# Mutating a nanobody against a Treponema helix-turn-helix regulator

A lone glutamate supplied the only acidic side chain in an otherwise basic, polar and aliphatic patch of the target, a helix-turn-helix transcriptional regulator from Treponema. The patch was almost entirely helical, with one asparagine contributed by a loop. The binder was a nanobody, numbered here sequentially along its chain, as is the target.

Target sequence: MQVDYTKLWSRYKEMGHKNKTDLIEMAGISTNILAKLTKGEFISMDSIQRICKALNCDVGDICVINNVEG

Starting nanobody: EVKLVESGGGLVQPGGSLRLSCAASGSLSSLVIVGWYRQTPGKQRDLVADIIDGTATDYGDSVKGRFTISRDNTKNTVYLQMNSLKPEDTAVYYCYGYPEYGTLYWGQGTQVTVSS

Every structure and effect described here was computed from a predicted complex, and none was measured. Each mutant was compared with the baseline, the best design up to that point. The first baseline was the starting nanobody, which could not be placed on the target with confidence.

## Y98S

Y98S, in CDR3, was predicted to weaken binding. It reduced a large aromatic side chain to a small hydroxyl-bearing one. Neither version had a reliable position on the target, so no particular contact could explain the decline. The tyrosine stayed.

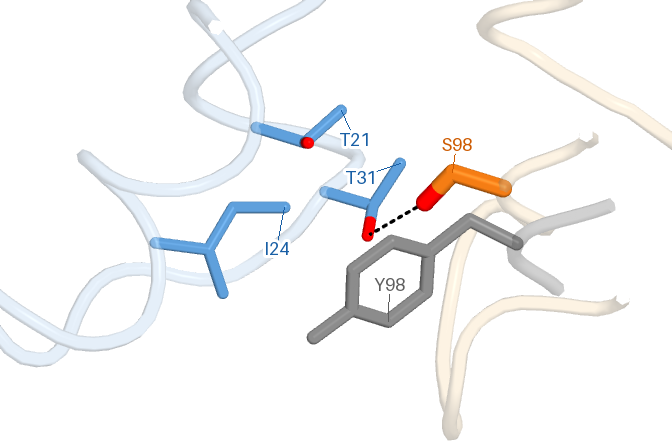
Y98S is shown near target T21, I24 and T31, with the old side chain in gray, the new one in orange and target residues in blue. Only one of the repeated predictions is pictured each time, with dashes for its possible hydrogen bonds; the text goes by what most predictions agree on, which may be fewer bonds.

## I52L

The CDR2 mutant I52L was predicted to bind more weakly. Leucine has the same size and hydrophobic character as isoleucine but branches one carbon farther from the backbone. With both complexes uncertain, the effect of that shape change could not be traced, and I52 was retained.

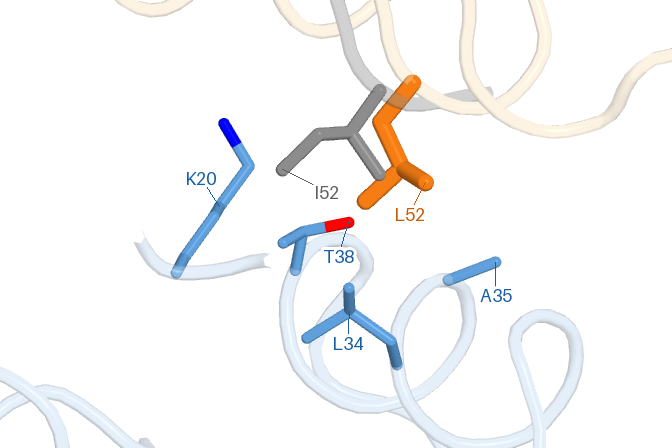
I52L is shown with target K20, L34, A35 and T38.

## V32I/A56S/Y98M

Combining V32I, A56S and Y98M left predicted affinity about the same. The mutations added a methylene in CDR1, added a hydroxyl in CDR2 and replaced a CDR3 ring with a flexible thioether. There was still no dependable binding mode, and opposing effects may have cancelled. The starting design remained the baseline.

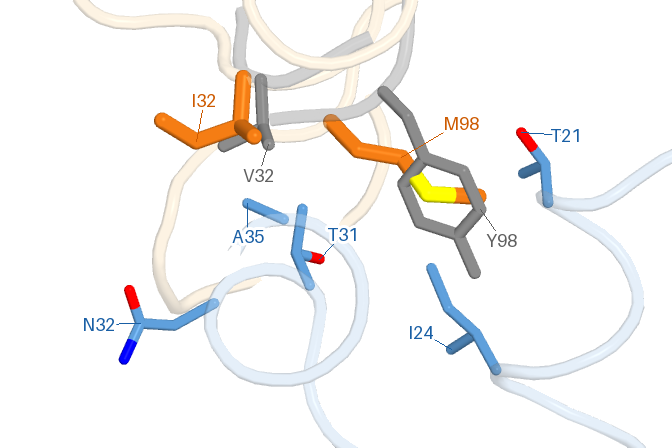
Y98M and V32I are shown with target T21, I24, T31, N32 and A35.

## V32I/Y101F/L104K

V32I/Y101F/L104K was expected to enhance affinity, and the nanobody now took up a defined position. In CDR1, I32 lay against target T31. In CDR3, K104 just reached target E25, while F101 made no consistent contact. Extra nonpolar surface beside a threonine and a positive charge near a glutamate both made chemical sense, but the three effects could not be separated. All three mutations entered the baseline.

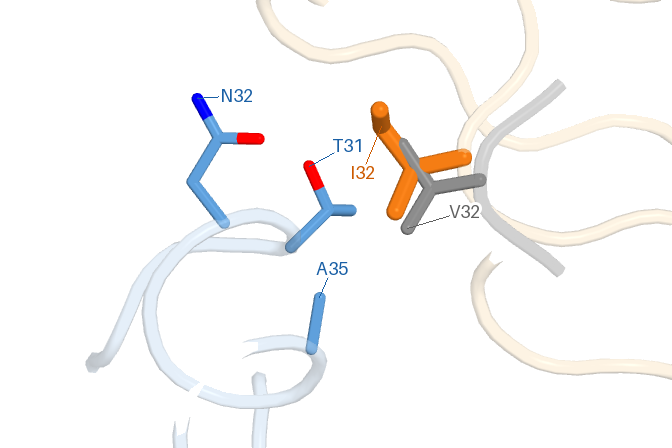
V32I is shown with target T31, N32 and A35.

## D53P

D53P was predicted to reduce affinity. The CDR2 aspartate had rested against target A35 and formed a salt bridge with target K39, whereas the proline mutant could no longer be placed reliably. Proline removes the charge but also restricts the backbone and eliminates its amide hydrogen, so the loop may have been unable to keep its shape. The baseline was unchanged.

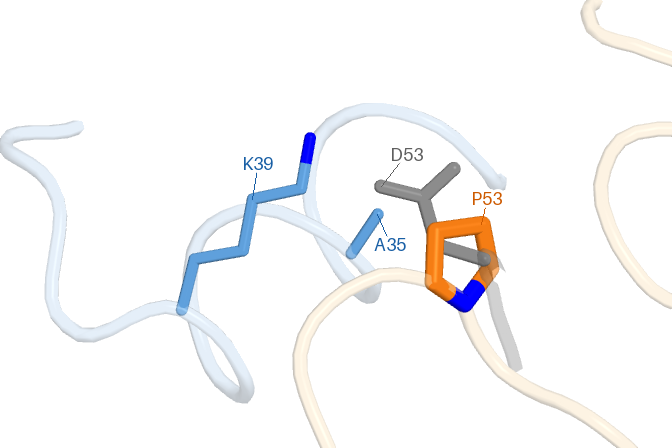
D53P is shown with target A35 and K39.

## D50S

Weaker binding was predicted for D50S, at the start of CDR2. D50 had made a hydrogen bond to target T21, and with serine the whole arrangement became uncertain. Serine can also form hydrogen bonds, but it is shorter and may have been unable to span the gap. It was not kept.

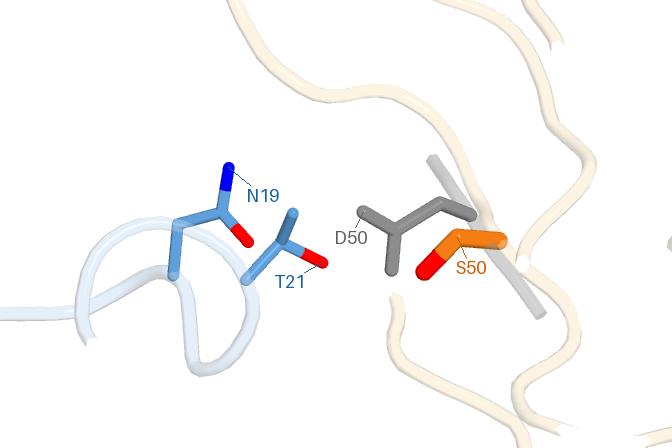
D50S is shown with target N19 and T21.

## I33P

The I33P mutant was predicted to bind more weakly. I33, in CDR1, had been in contact with target T21, and the mutant lost the defined binding mode. Proline probably offered less nonpolar surface to the threonine, and may also have disturbed the backbone where CDR1 runs into a strand. Isoleucine remained.

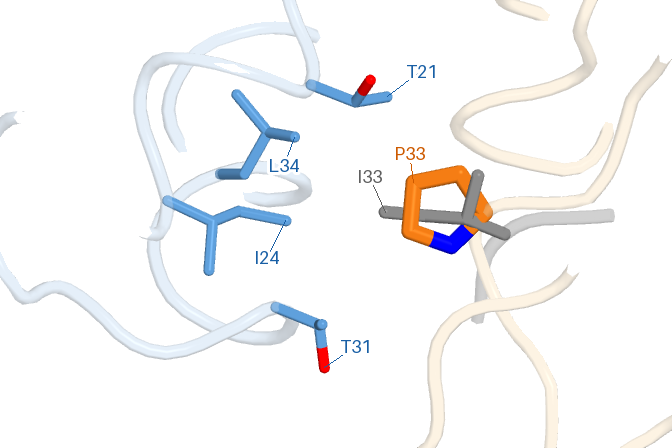
I33P is shown with target T21, I24, T31 and L34.

## D53G

D53G was predicted to strengthen binding. It gave up the salt bridge to target K39 and the close contact with A35, leaving glycine only grazing both, so the contacts alone did not explain the gain. Glycine may have allowed a more favorable CDR2 turn or relieved crowding against the helix, which would also fit the poor result with rigid proline. G53 joined the baseline.

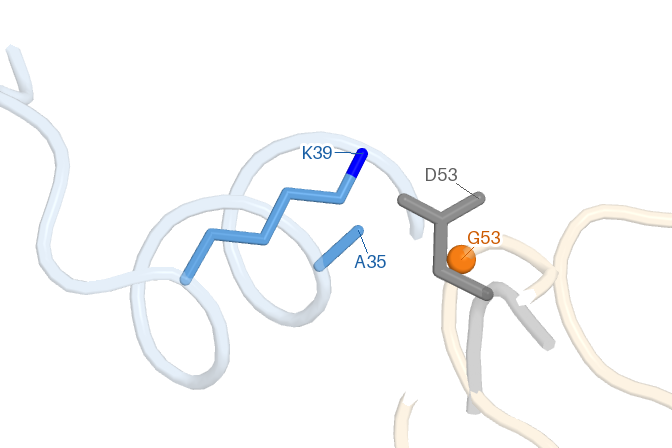
D53G is shown with target A35 and K39.

## D50Q/A56S

The CDR2 double mutant D50Q/A56S was predicted to bind more tightly. Where D50 had hydrogen-bonded only to target T21, Q50 bonded to both T21 and the loop residue N19. Glutamine is longer, and its amide can donate as well as accept, which suits these neutral polar partners. S56 sat against target T38 as alanine had. The visible change was at position 50, although this mutant could not apportion the gain. Both mutations were carried forward.

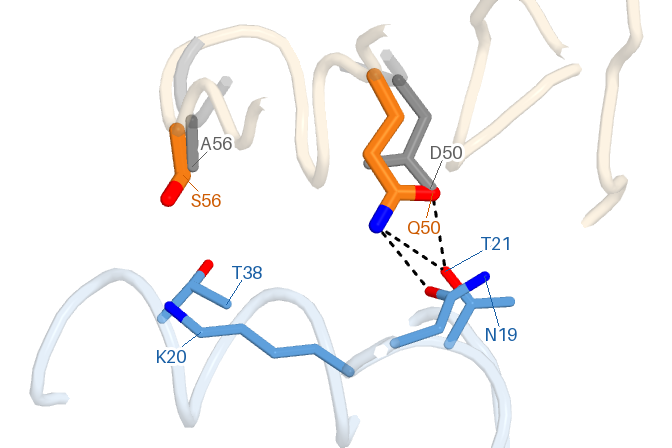
D50Q and A56S are shown with target N19, K20, T21 and T38.

## I32Y/Q50W/E100S

I32Y/Q50W/E100S was expected to reduce affinity sharply. In the baseline, I32 touched target T31, Q50 bonded to N19 and T21, and the CDR3 residue E100 lay against target N32 and hydrogen-bonded to it. The mutant had no trustworthy placement. Two bulky rings may have crowded the interface while serine shortened a polar contact, but no single mutation could be blamed. All were discarded.

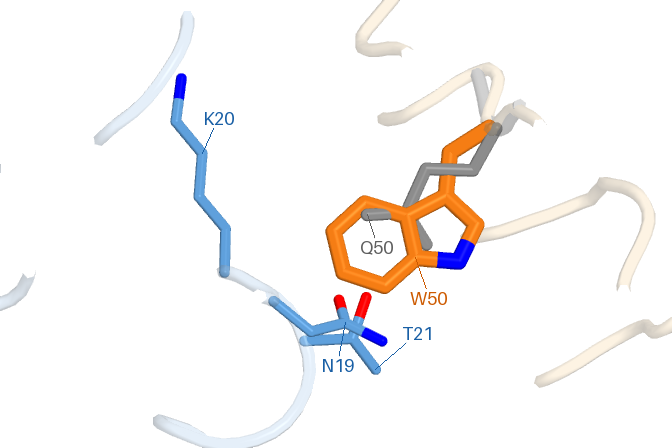
Q50W is shown with target N19, K20 and T21, with the mutant laid onto the earlier design's pose.

## P99D

Tighter binding was predicted for P99D, in CDR3. Both residues hydrogen-bonded to target T31 through the backbone, and the new carboxylate found no target partner. The differences lay elsewhere: binder K104 formed a salt bridge with target E25, while binder E100 lost its hydrogen bond and packing with target N32. Removing the proline may have let the loop settle differently, trading one interaction for another. D99 became part of the baseline.

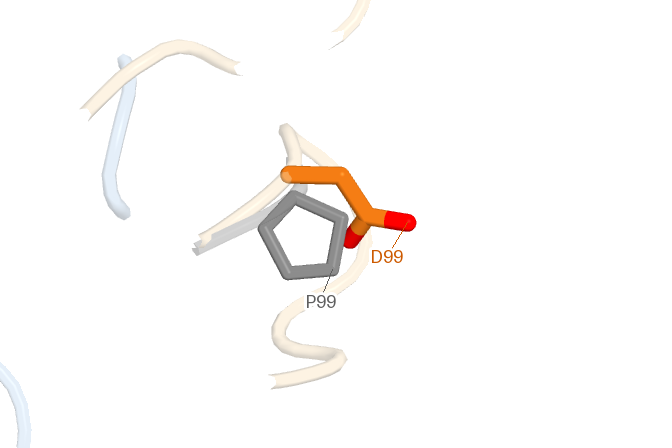
P99D is shown with no target residue close enough to be drawn.

## Q50D

The reversion Q50D was predicted to weaken binding greatly. The hydrogen bonds to target N19 and T21 disappeared, and the shorter aspartate only brushed T21. A new salt bridge between binder D58 and target K20 did not compensate. Because S56 was still present, this mutant isolated the value of glutamine in this background, probably a matter of its reach and its neutral amide. Q50 stayed.

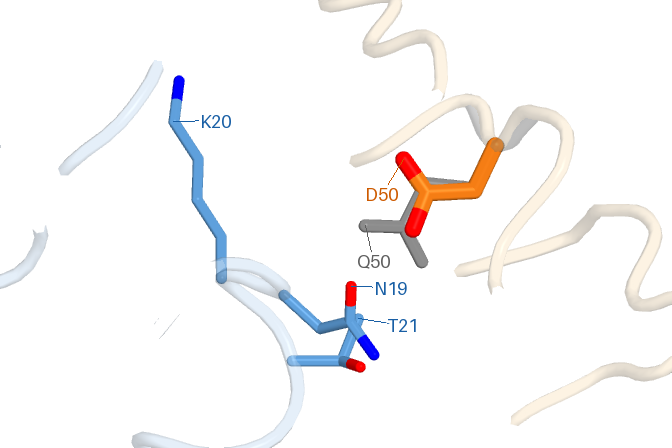
Q50D is shown with target N19, K20 and T21.

## G53T

A large loss of affinity was predicted for G53T. Like glycine, threonine made only marginal contact with target A35 and K39, and it added an equally faint one with T38. These small differences did not account for the result. A beta-branched residue may have strained a turn that glycine accommodated easily, and glycine was retained.

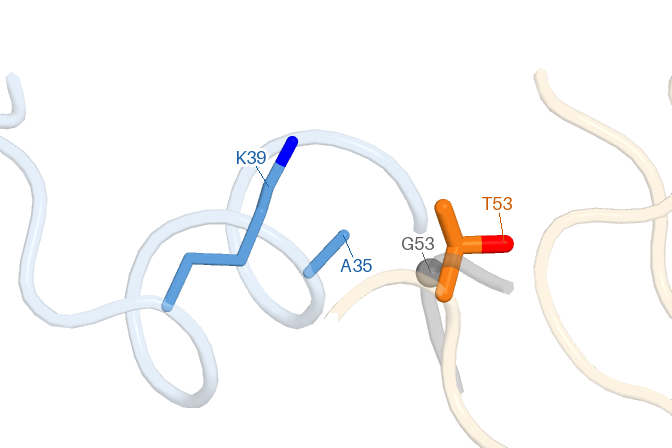
G53T is shown with target A35 and K39.

## K104R

K104R produced no clear change in predicted binding. Lysine had formed a salt bridge with target E25, whereas arginine made only a glancing contact. Either the retained positive charge was sufficient or the bridge itself contributed little. The baseline kept lysine.

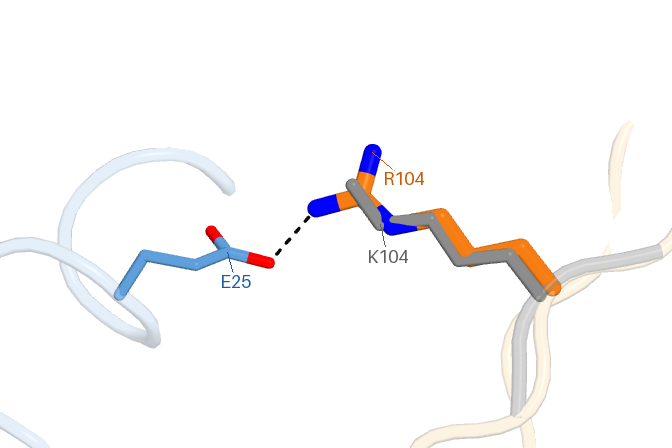
K104R is shown with target E25.

## I52L in the later baseline

I52L, made again on the current baseline, was predicted to bind far more weakly. Isoleucine had nestled against target L34, A35 and T38. Leucine kept T38 but exchanged the other two for K20. Binder Q50 also lost its bond to target T21, and framework L47 lost contact with target N19, although binder E100 gained a backbone hydrogen bond to target T31.

The different branching apparently fitted this helix face poorly and shifted the surrounding interface. That agreed with the earlier leucine mutant, and I52 was again retained.

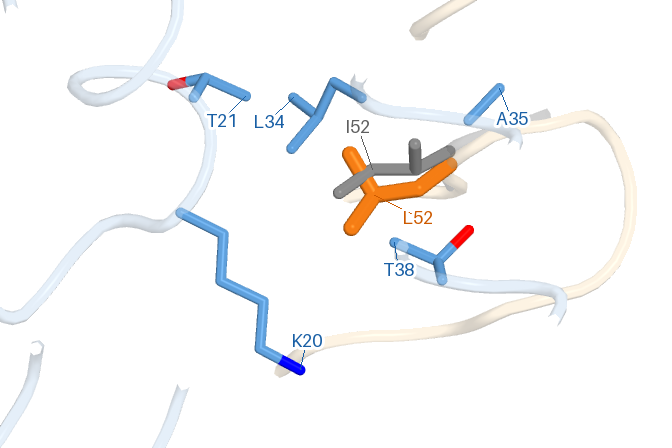
I52L is shown with target K20, T21, L34, A35 and T38.

## I32D

I32D was expected to reduce affinity markedly. Aspartate preserved the contact that isoleucine had made with target T31 and even added a hydrogen bond to it, so lost contacts were not the explanation. The likely cost was stripping water from a carboxylate at a partly buried position with no countercharge among its contacts. The baseline kept I32.

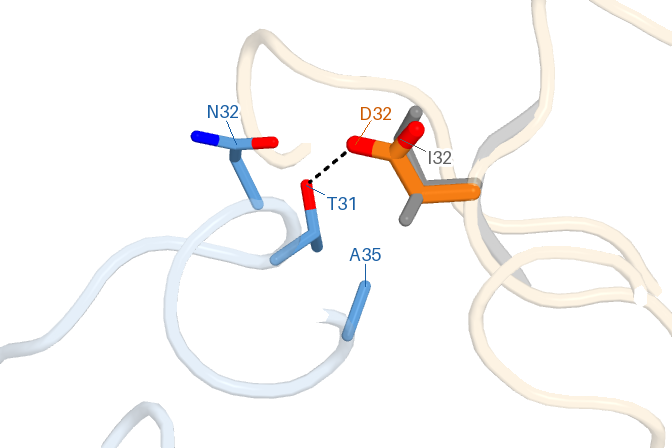
I32D is shown with target T31, N32 and A35.

## Y96F

Y96F, at the base of CDR3, was predicted to strengthen binding. Tyrosine had only skimmed target T21, and phenylalanine had no persistent target contact, so no new interaction explained the gain. Deleting the hydroxyl may have removed a poorly satisfied polar group near the interface while preserving the ring. F96 was taken into the baseline.

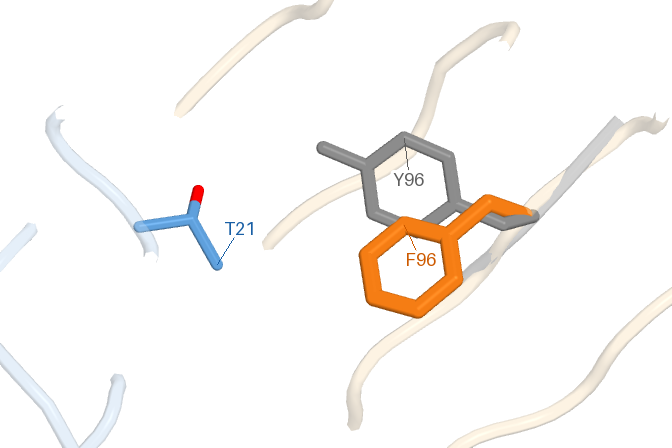
Y96F is shown with target T21.

## G53D

Restoring aspartate with G53D was predicted to weaken binding. In place of glycine's light touches, it recovered the packing with target A35 and the salt bridge to K39, and binder D58 paired with target K20. Binder I52, however, lost contact with target L34. The aspartate may have disturbed the fit of its hydrophobic neighbor by more than the ion pairs repaid. Glycine stayed.

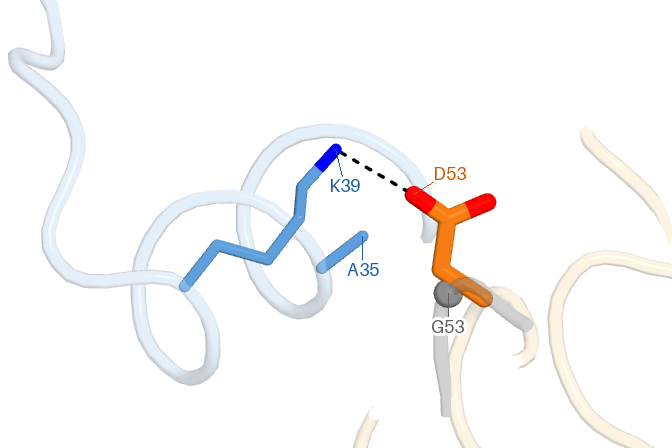
G53D is shown with target A35 and K39.

## The final design

The best design was the baseline established by Y96F, carrying V32I/D50Q/D53G/A56S/Y96F/P99D/Y101F/L104K. It was predicted to bind far more tightly than the starting nanobody, and its interface was modelled with confidence.

Final nanobody: EVKLVESGGGLVQPGGSLRLSCAASGSLSSLIIVGWYRQTPGKQRDLVAQIIGGTSTDYGDSVKGRFTISRDNTKNTVYLQMNSLKPEDTAVYYCFGYDEFGTKYWGQGTQVTVSS

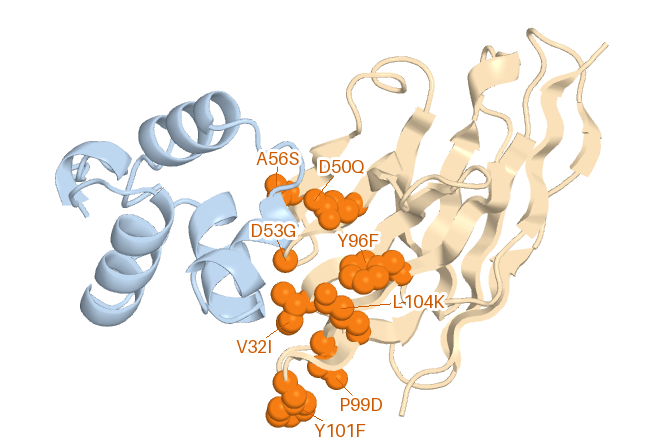
The final complex is shown with the target in pale blue, the binder in pale orange and the side chains that differ from the start as orange spheres.

## What the predictions favored for this target

The predictions favored a close aliphatic fit to the target's helices. Binder I52 covered target L34, A35 and T38, and even leucine was a poor substitute. Binder I32 lay against target T31 and N32, I33 against T21, and S56 against T38. The ring of binder Y98 spanned target T21, I24 and T31, and serine there was disfavored in the starting design.

At the polar end of the site, the preferred residue at binder position 50 was glutamine, long enough to bond to both target N19 and T21. Framework Y37 also hydrogen-bonded to N19, and framework L47 rested against it, although neither was varied. Binder D99 held target T31 through its backbone, and K104 paired with target E25, with arginine serving about equally well. Away from close contact, glycine was favored at binder position 53 and phenylalanine over tyrosine at 96.

The substitutions to avoid in the binder were short polar residues at 50, aspartate at 32, proline at 33, and proline, threonine or aspartate at 53. Large aromatics at 32 and 50 were suspect, though tested only together and alongside E100S. Salt bridges to target K20 and K39 appeared in mutants predicted to bind more weakly, so the models favored preserving the hydrophobic fit and the glutamine's hydrogen bonds over pairing with those lysines.